Fitting a minibinder to the strand edge of an ABM domain-containing protein

The surface that the binder covers combines an exposed β-strand edge, the acidic loop that follows it, and the face of a neighboring helix. The target is an ABM domain-containing protein, and the binder is a 94-residue minibinder. All structures and outcomes described here are computed, and none has been measured in an experiment.

Target sequence: MYLVVFRNRKRADIDSAAYAADADRMDELARAQPGFLSFKSYVADDGEVIALSEWADEAAALAWRRVAEHAEVQAKGRRDYYESYTLFAGTPGRVHRFPSEPTDGAEPADRAEPC

Starting binder: HGEPEKIPIELPGVKGSVRYLKPDLAEFTFHLDKGVKIAPFDFHQELRKRGIRATMEQDGNKLTVHVRADDAEELKKNVEKVIEILDEVLKKMQ

Co-folded model of the target and the binder:
């Protein structure tokens, strides 16, 4: 399992409709990628965003990054949307889930695709 | 250990509920229909413009919003405003 954490702050007065459309498009593309497991995001009271995505392995996460680069989403984000961000990516040394998965455990086949 | 009563909310493309957890805290749970997309940051920005303190979590089509206030009367007003603002955001995102 490979974890990506995107911590960001938006620019003041971004184009909200354009951002929503781009975010929706990227969500659809990411969920269709081989090795996608999950995505979750949070907005803090002061507007800072934490986005977490889980991937089967690093290769899947890097393949997704290449797709996003070809769609120029990252460059557009830096230009039009983000004031600042930090990206953390890696293989967690330990993962513990509560409640635990039933008898078959946390096989990659149990991930959202093909939910 | 009774759970606070959930008050149902229905808007075009969204079903949900709100419950009062404390005199100064309410929790919304919204479920968005397929094809209805709200960027949580945009919705949060609209709440913040109205002076409403909130945090959000998005997990797929589920949006959870925690709303704070200084007292129960303000909280009730804020809850009503959150529903109004969500309706406005939904209309803008046609």
């Amino acid at each position: 399992m490979y974890l990506v954490v995107f911590r960001n702050r938006k620019r003041a007065d971004i184009d909200s409709a354009a951002y929503a459309a781009d975010a929706d498009r990227m969500d659809e593309l990411a969920r269709a990628q081989p090795g996608f497991l999950s995505f979750k995001s949070y907005v803090a009271d002061d507007g800072e965003v934490i986005a977490l995505s889980e991937w089967a392995d690093e290769a899947a996460a890097l393949a997704w990054r290449r797709v996003a680069e070809h769609a120029e989403v990252q460059a557009k984000g830096r230009r039009d949307y983000y004031e600042s961000y930090t990206l953390f990516a890696g293989t967690p040394g330990r993962v513990h889930r509560f409640p635990s998965e039933p008898t078959d455990g946390a096989e990659p086949a149990d991930r959202a695709e093909p939910c | 250990h009774g759970e606070p009563e959930k008050i149902p909310i229905e808007l075009p493309g969204v079903k949900g509920s709100v419950r009062y957890l404390k005199p100064d805290l309410a929790e919304f749970t919204f479920h968005l229909d397929k094809g209805v997309k709200i960027a949580p940051f945009d919705f949060h920005q609209e709440l913040r413009k109205r002076g409403i303190r909130a945090t959000m979590e998005q997990d797929g089509n589920k949006l959870t919003v925690h709303v704070r206030a200084d007292d129960a009367e303000e909280l009730k007003k804020n809850v009503e405003k959150v529903i109004e603002i969500l309706d406005e955001v939904l209309k803008k995102m046609q």

At the outset, the binder's fourth strand pairs with target S41 and V43. Its first helix reaches target K10, I14, S16, V49 and the loop around D45, while the binder loop before that helix lies against target Y19, A20 and D24. Each step edits the best design so far and is compared with it.

The first step, H44V/T55W, is predicted to weaken binding greatly and is dropped. Binder H44, in the first helix, had hydrogen-bonded to the backbone of target A44 and D45, and binder T55, on the fourth strand, had rested against the same residues. Afterward the binder cannot be placed reliably. Valine cannot make those bonds and tryptophan may be too bulky, but their effects cannot be separated.

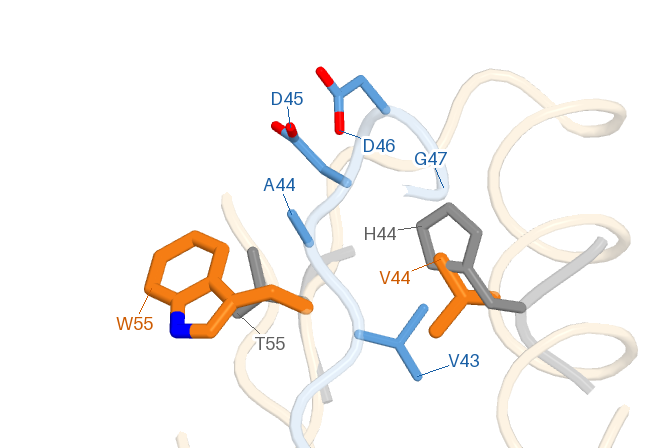
H44V/T55W beside target V43, A44 and D45, with old side chains in gray, new ones in orange and target residues in blue. Each close-up shows one of several predicted models, with close polar atoms joined by dashes; the text follows the consensus of the predictions, so the two can differ.

Q58K, on the binder's fourth strand, is computed to be favorable and is kept. Lysine preserves the backbone hydrogen bond to target S41. Elsewhere, binder P40 meets target V43, and binder H44 eases away from target D45. These small shifts do not clearly explain the gain.

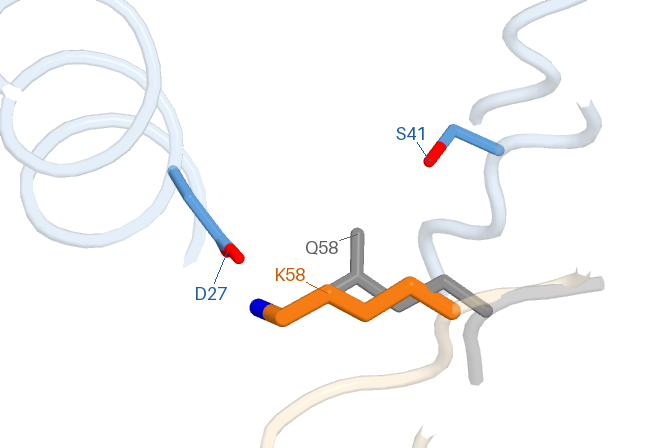
Q58K with target D27 and S41.

F41Q/D42S, in the first helix, is predicted to weaken binding and is set aside. Binder F41 had lain against target K10, I14 and V49, and glutamine no longer reaches I14. Serine at binder position 42 only grazes target S16, where aspartate had rested. Losing the ring's nonpolar surface is a plausible cause, though either edit could contribute.

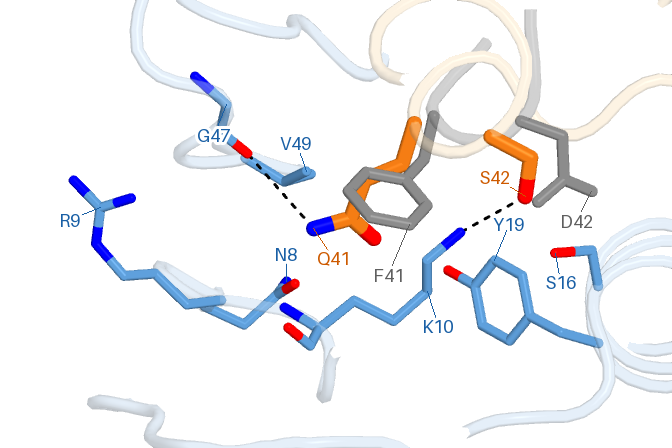
F41Q/D42S among target residues including K10, S16, Y19 and V49.

D42N/H44A leaves predicted binding about level and is not kept. Binder N42 adds a hydrogen bond to the backbone of target S16. Alanine at binder position 44 still touches target V43 but gives up the histidine's bonds to the target backbone. A gain may offset a loss, or both may matter little.

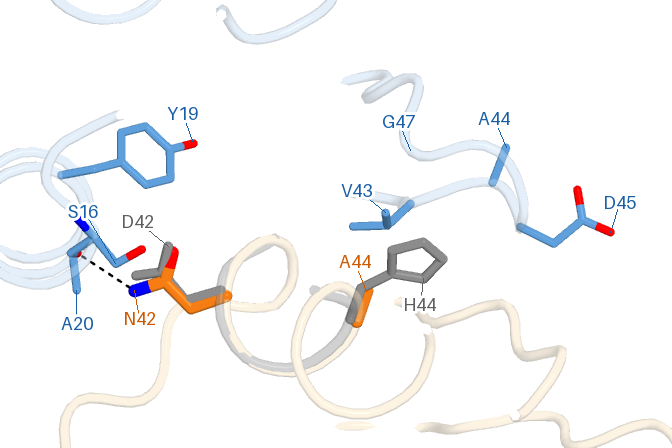
D42N/H44A with target S16, V43, A44 and D45.

The next step, K37F/E57K, is computed to be favorable, and both edits carry forward. In the binder loop, a salt bridge to target D24 gives way to a ring lying across target A23, D24 and D27. On the strand, binder K57 stays against target Y42 but now faces like charge at target K40, whose salt bridge passes from binder E57 to D59. Better coverage of the target helix may outweigh the repulsion.

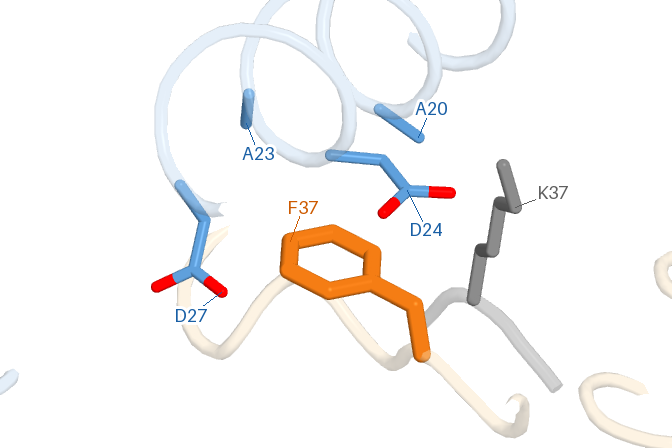
K37F beside target A20, A23, D24 and D27.

Binding is predicted to weaken with F41N/T55N, which is discarded. Binder N41 keeps target K10 and Y19 but loses the ring's contacts with I14 and V49. Binder N55 gains a hydrogen bond to target D45, while the one from binder A54's backbone disappears. Again the result suggests that a small polar residue covers the nonpolar patch poorly.

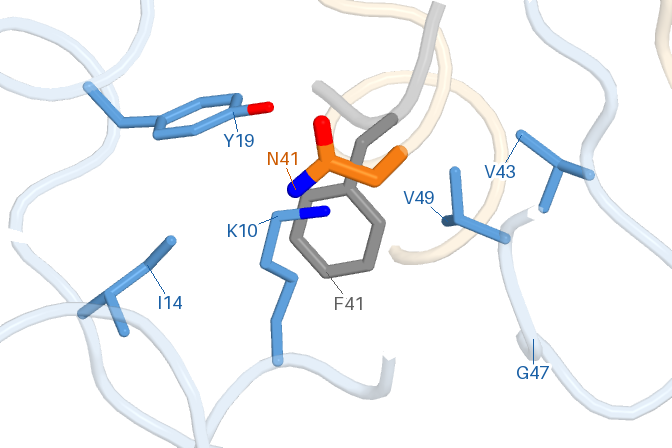
F41N with target K10, I14, Y19 and V49.

F41E/A54K is computed to be strongly unfavorable and goes no further. Binder E41 forms a salt bridge with target K10, and binder K54, on the fourth strand, adds a salt bridge and hydrogen bonds to target D45. Yet position 41 again loses target I14 and V49. The new charge pairs probably cannot repay the cost of replacing a ring with a carboxylate beside nonpolar groups, although K54 may share the blame.

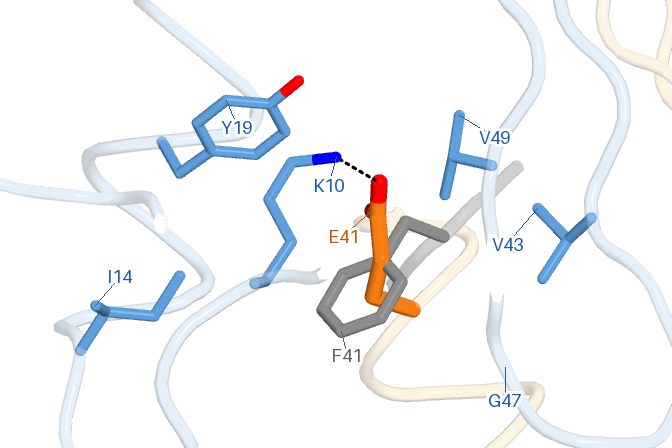
F41E with target K10, I14, Y19 and V49.

With F37I/A54S, predicted binding strengthens, and this becomes the best design so far. Binder I37 leaves target A23 and D27 and settles against A20 and D24. Binder S54 keeps the backbone hydrogen bond to target D45. Binder D59 switches its salt bridge from target K40 to R31, and binder M93 meets target A17. A compact branched residue may suit the alanine-rich helix, but neither edit is tested alone.

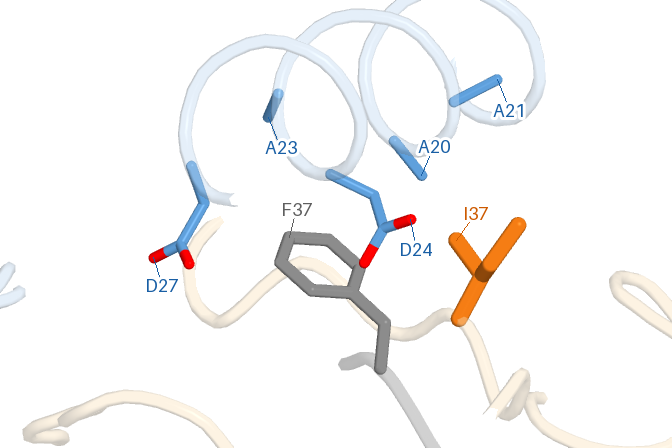
F37I beside target A20, A23, D24 and D27.

V36H makes no appreciable difference to computed binding and is not retained. Neither valine nor histidine at this binder loop position keeps in contact with the target, which fits the result.

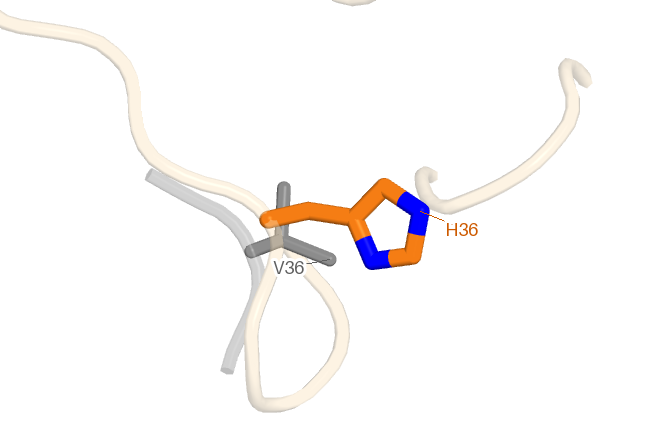
V36H, with no target residue close enough to be drawn.

V36H/A39M is predicted to weaken binding sharply and is dropped. Since V36H alone changed little, the loss points to A39M. Binder A39 sits against target Y19 and A20, and methionine extends the contact to A23. The longer side chain probably crowds a place where the binder loop runs close to the target helix.

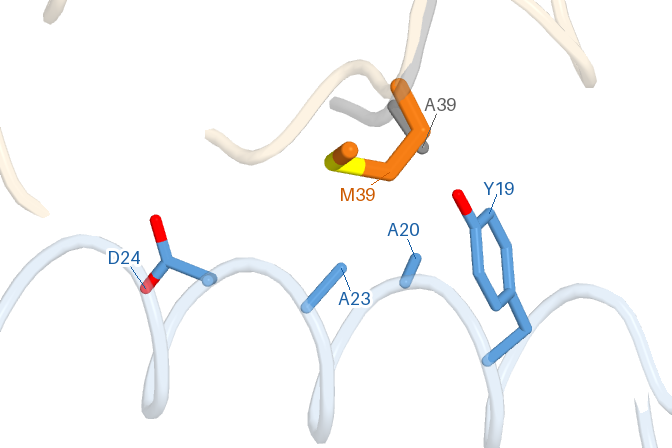
A39M against target Y19, A20, A23 and D24.

R48K/D59E is computed to be roughly neutral and is left behind. In the first helix, binder K48 loses arginine's hydrogen bond to the backbone of target D46. Binder E59 stays against target K40 but loses the salt bridge to R31. Neither polar link appears essential.

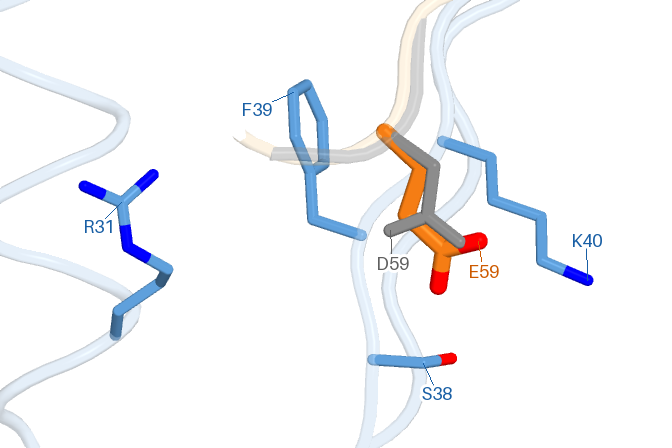
D59E near target R31 and K40.

For R48L/S54P the computed effect is very unfavorable, and the pair is discarded. Binder L48 loses target D46 and only brushes D45. Binder P54 loses the backbone hydrogen bond to target D45, and binder H44 also loses its bond to that residue. Proline has no amide hydrogen and can distort a strand, making it the likelier cause.

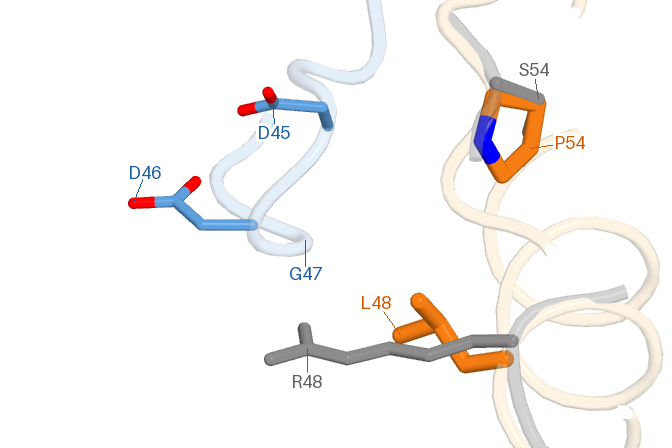
R48L/S54P beside target D45, D46 and G47.

I37K/R53V is predicted to weaken binding and is not kept. Binder K37 retains target D24 but loses A20. Valine at binder loop position 53 scarcely reaches target D45, where arginine had rested, and binder S54 loses its bond to that aspartate. Poorer nonpolar contact with the helix or a looser fit at the acidic loop could be responsible.

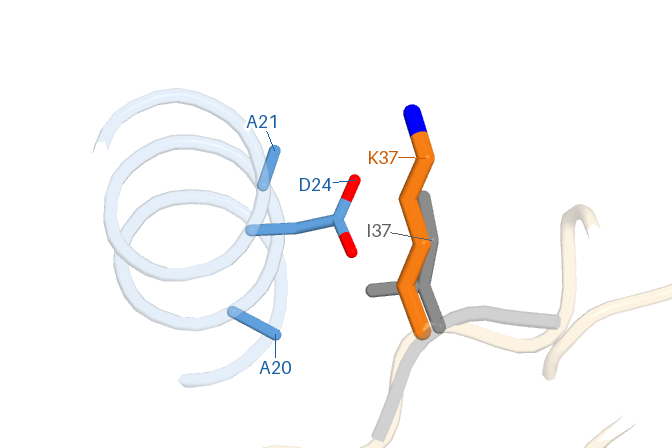
I37K with target A20, A21 and D24.

Predicted binding hardly changes with R48D/R53G, so the best design so far stands. Binder D48 has no lasting target contact, and binder G53 only skims target D45. Although both arginines faced acidic residues, they seem dispensable, perhaps because such exposed contacts compete with water.

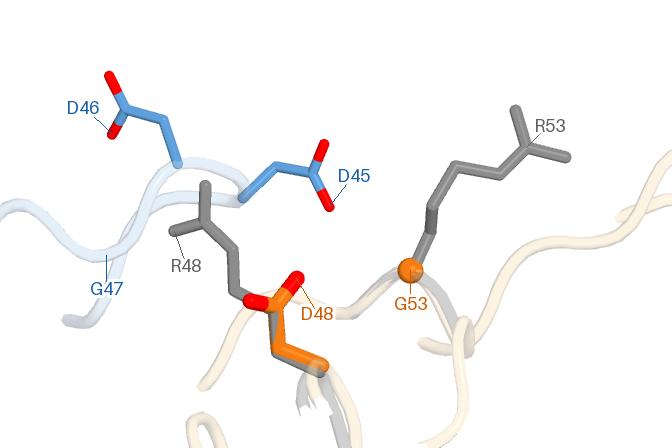
R48D/R53G beside target D45, D46 and G47.

I37K/D59F is computed to be markedly unfavorable and is set aside. Binder K37 forms a salt bridge with target D24 but again loses A20. Binder F59 stays against target K40 without the salt bridge to R31. That bridge was lost harmlessly with R48K/D59E, so the likelier causes are the missing isoleucine and an uncharged ring in basic surroundings.

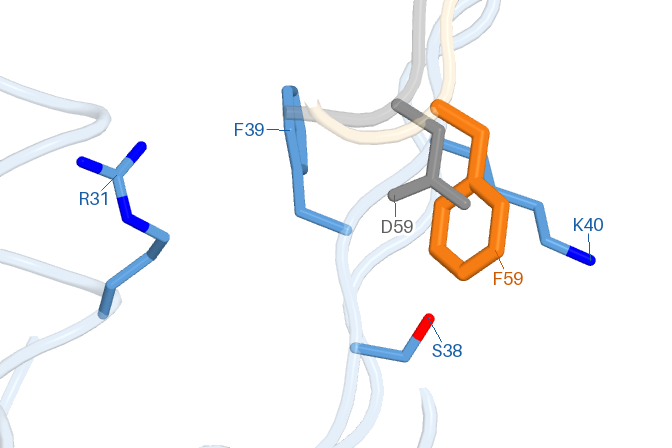
D59F near target R31 and K40.

F41Y/D42N is predicted to strengthen binding, and both edits are kept. Binder Y41 preserves the ring's contacts with target K10, I14, Y19 and V49, while binder N42 adds a hydrogen bond to the backbone of target S16. Keeping the patch covered while gaining a polar bond may explain the result. D42N was neutral alongside H44A, so the credit remains shared.

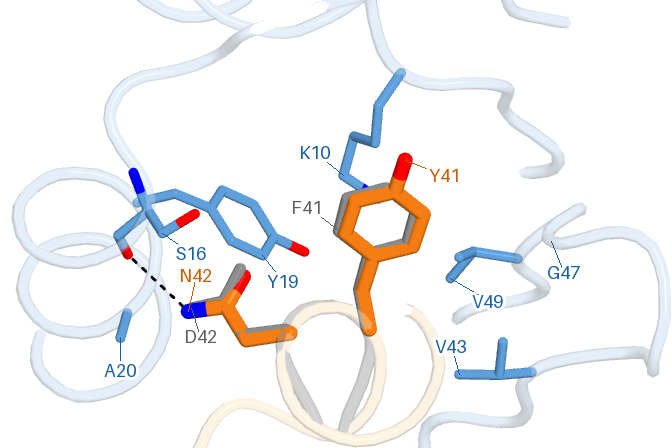
F41Y/D42N among target K10, S16, Y19 and V49.

I37V/R53Y has little effect on computed binding and is not adopted. Binder V37 touches target A20 and D24 as isoleucine did, binder Y53 takes arginine's place against target D45, and binder R48 gains a salt bridge with D45. Valine seems to supply enough branched nonpolar surface.

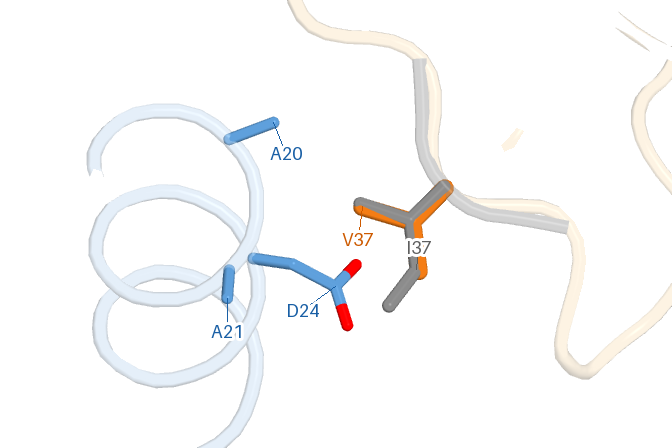
I37V with target A20, A21 and D24.

The best design overall carries K37I/F41Y/D42N/A54S/E57K/Q58K. It is predicted to bind far more strongly than the starting design, and its interface is modelled with confidence.

Final binder: HGEPEKIPIELPGVKGSVRYLKPDLAEFTFHLDKGVIIAPYNFHQELRKRGIRSTMKKDGNKLTVHVRADDAEELKKNVEKVIEILDEVLKKMQ

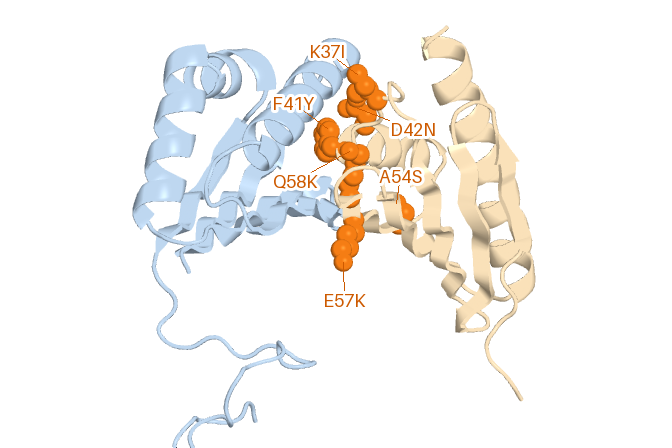
The whole final complex, with the target in pale blue, the binder in pale orange and side chains that differ from the start as orange spheres.

Against this target, the predictions favor an aromatic ring at binder position 41, covering target K10, I14, Y19 and V49. Every design with a smaller polar or acidic residue there fares worse. Along the target helix, they favor isoleucine or valine over lysine at binder position 37, small alanine over methionine at 39, and asparagine at 42, paired with Y41, to bond to target S16.

At the strand edge, the favored designs keep backbone pairing from binder M56 and K58 to target V43 and S41, with lysine at 57 and an acidic residue at 59. Beside target D45 they have alanine or serine at binder position 54, threonine at 55 and histidine at 44. Proline at 54, tryptophan at 55 and phenylalanine at 59 are best avoided, though each appears only with another edit. Binder positions 36, 48 and 53 tolerate variety. Overall, the predictions favor well-sized nonpolar contacts and intact backbone hydrogen bonds over added salt bridges.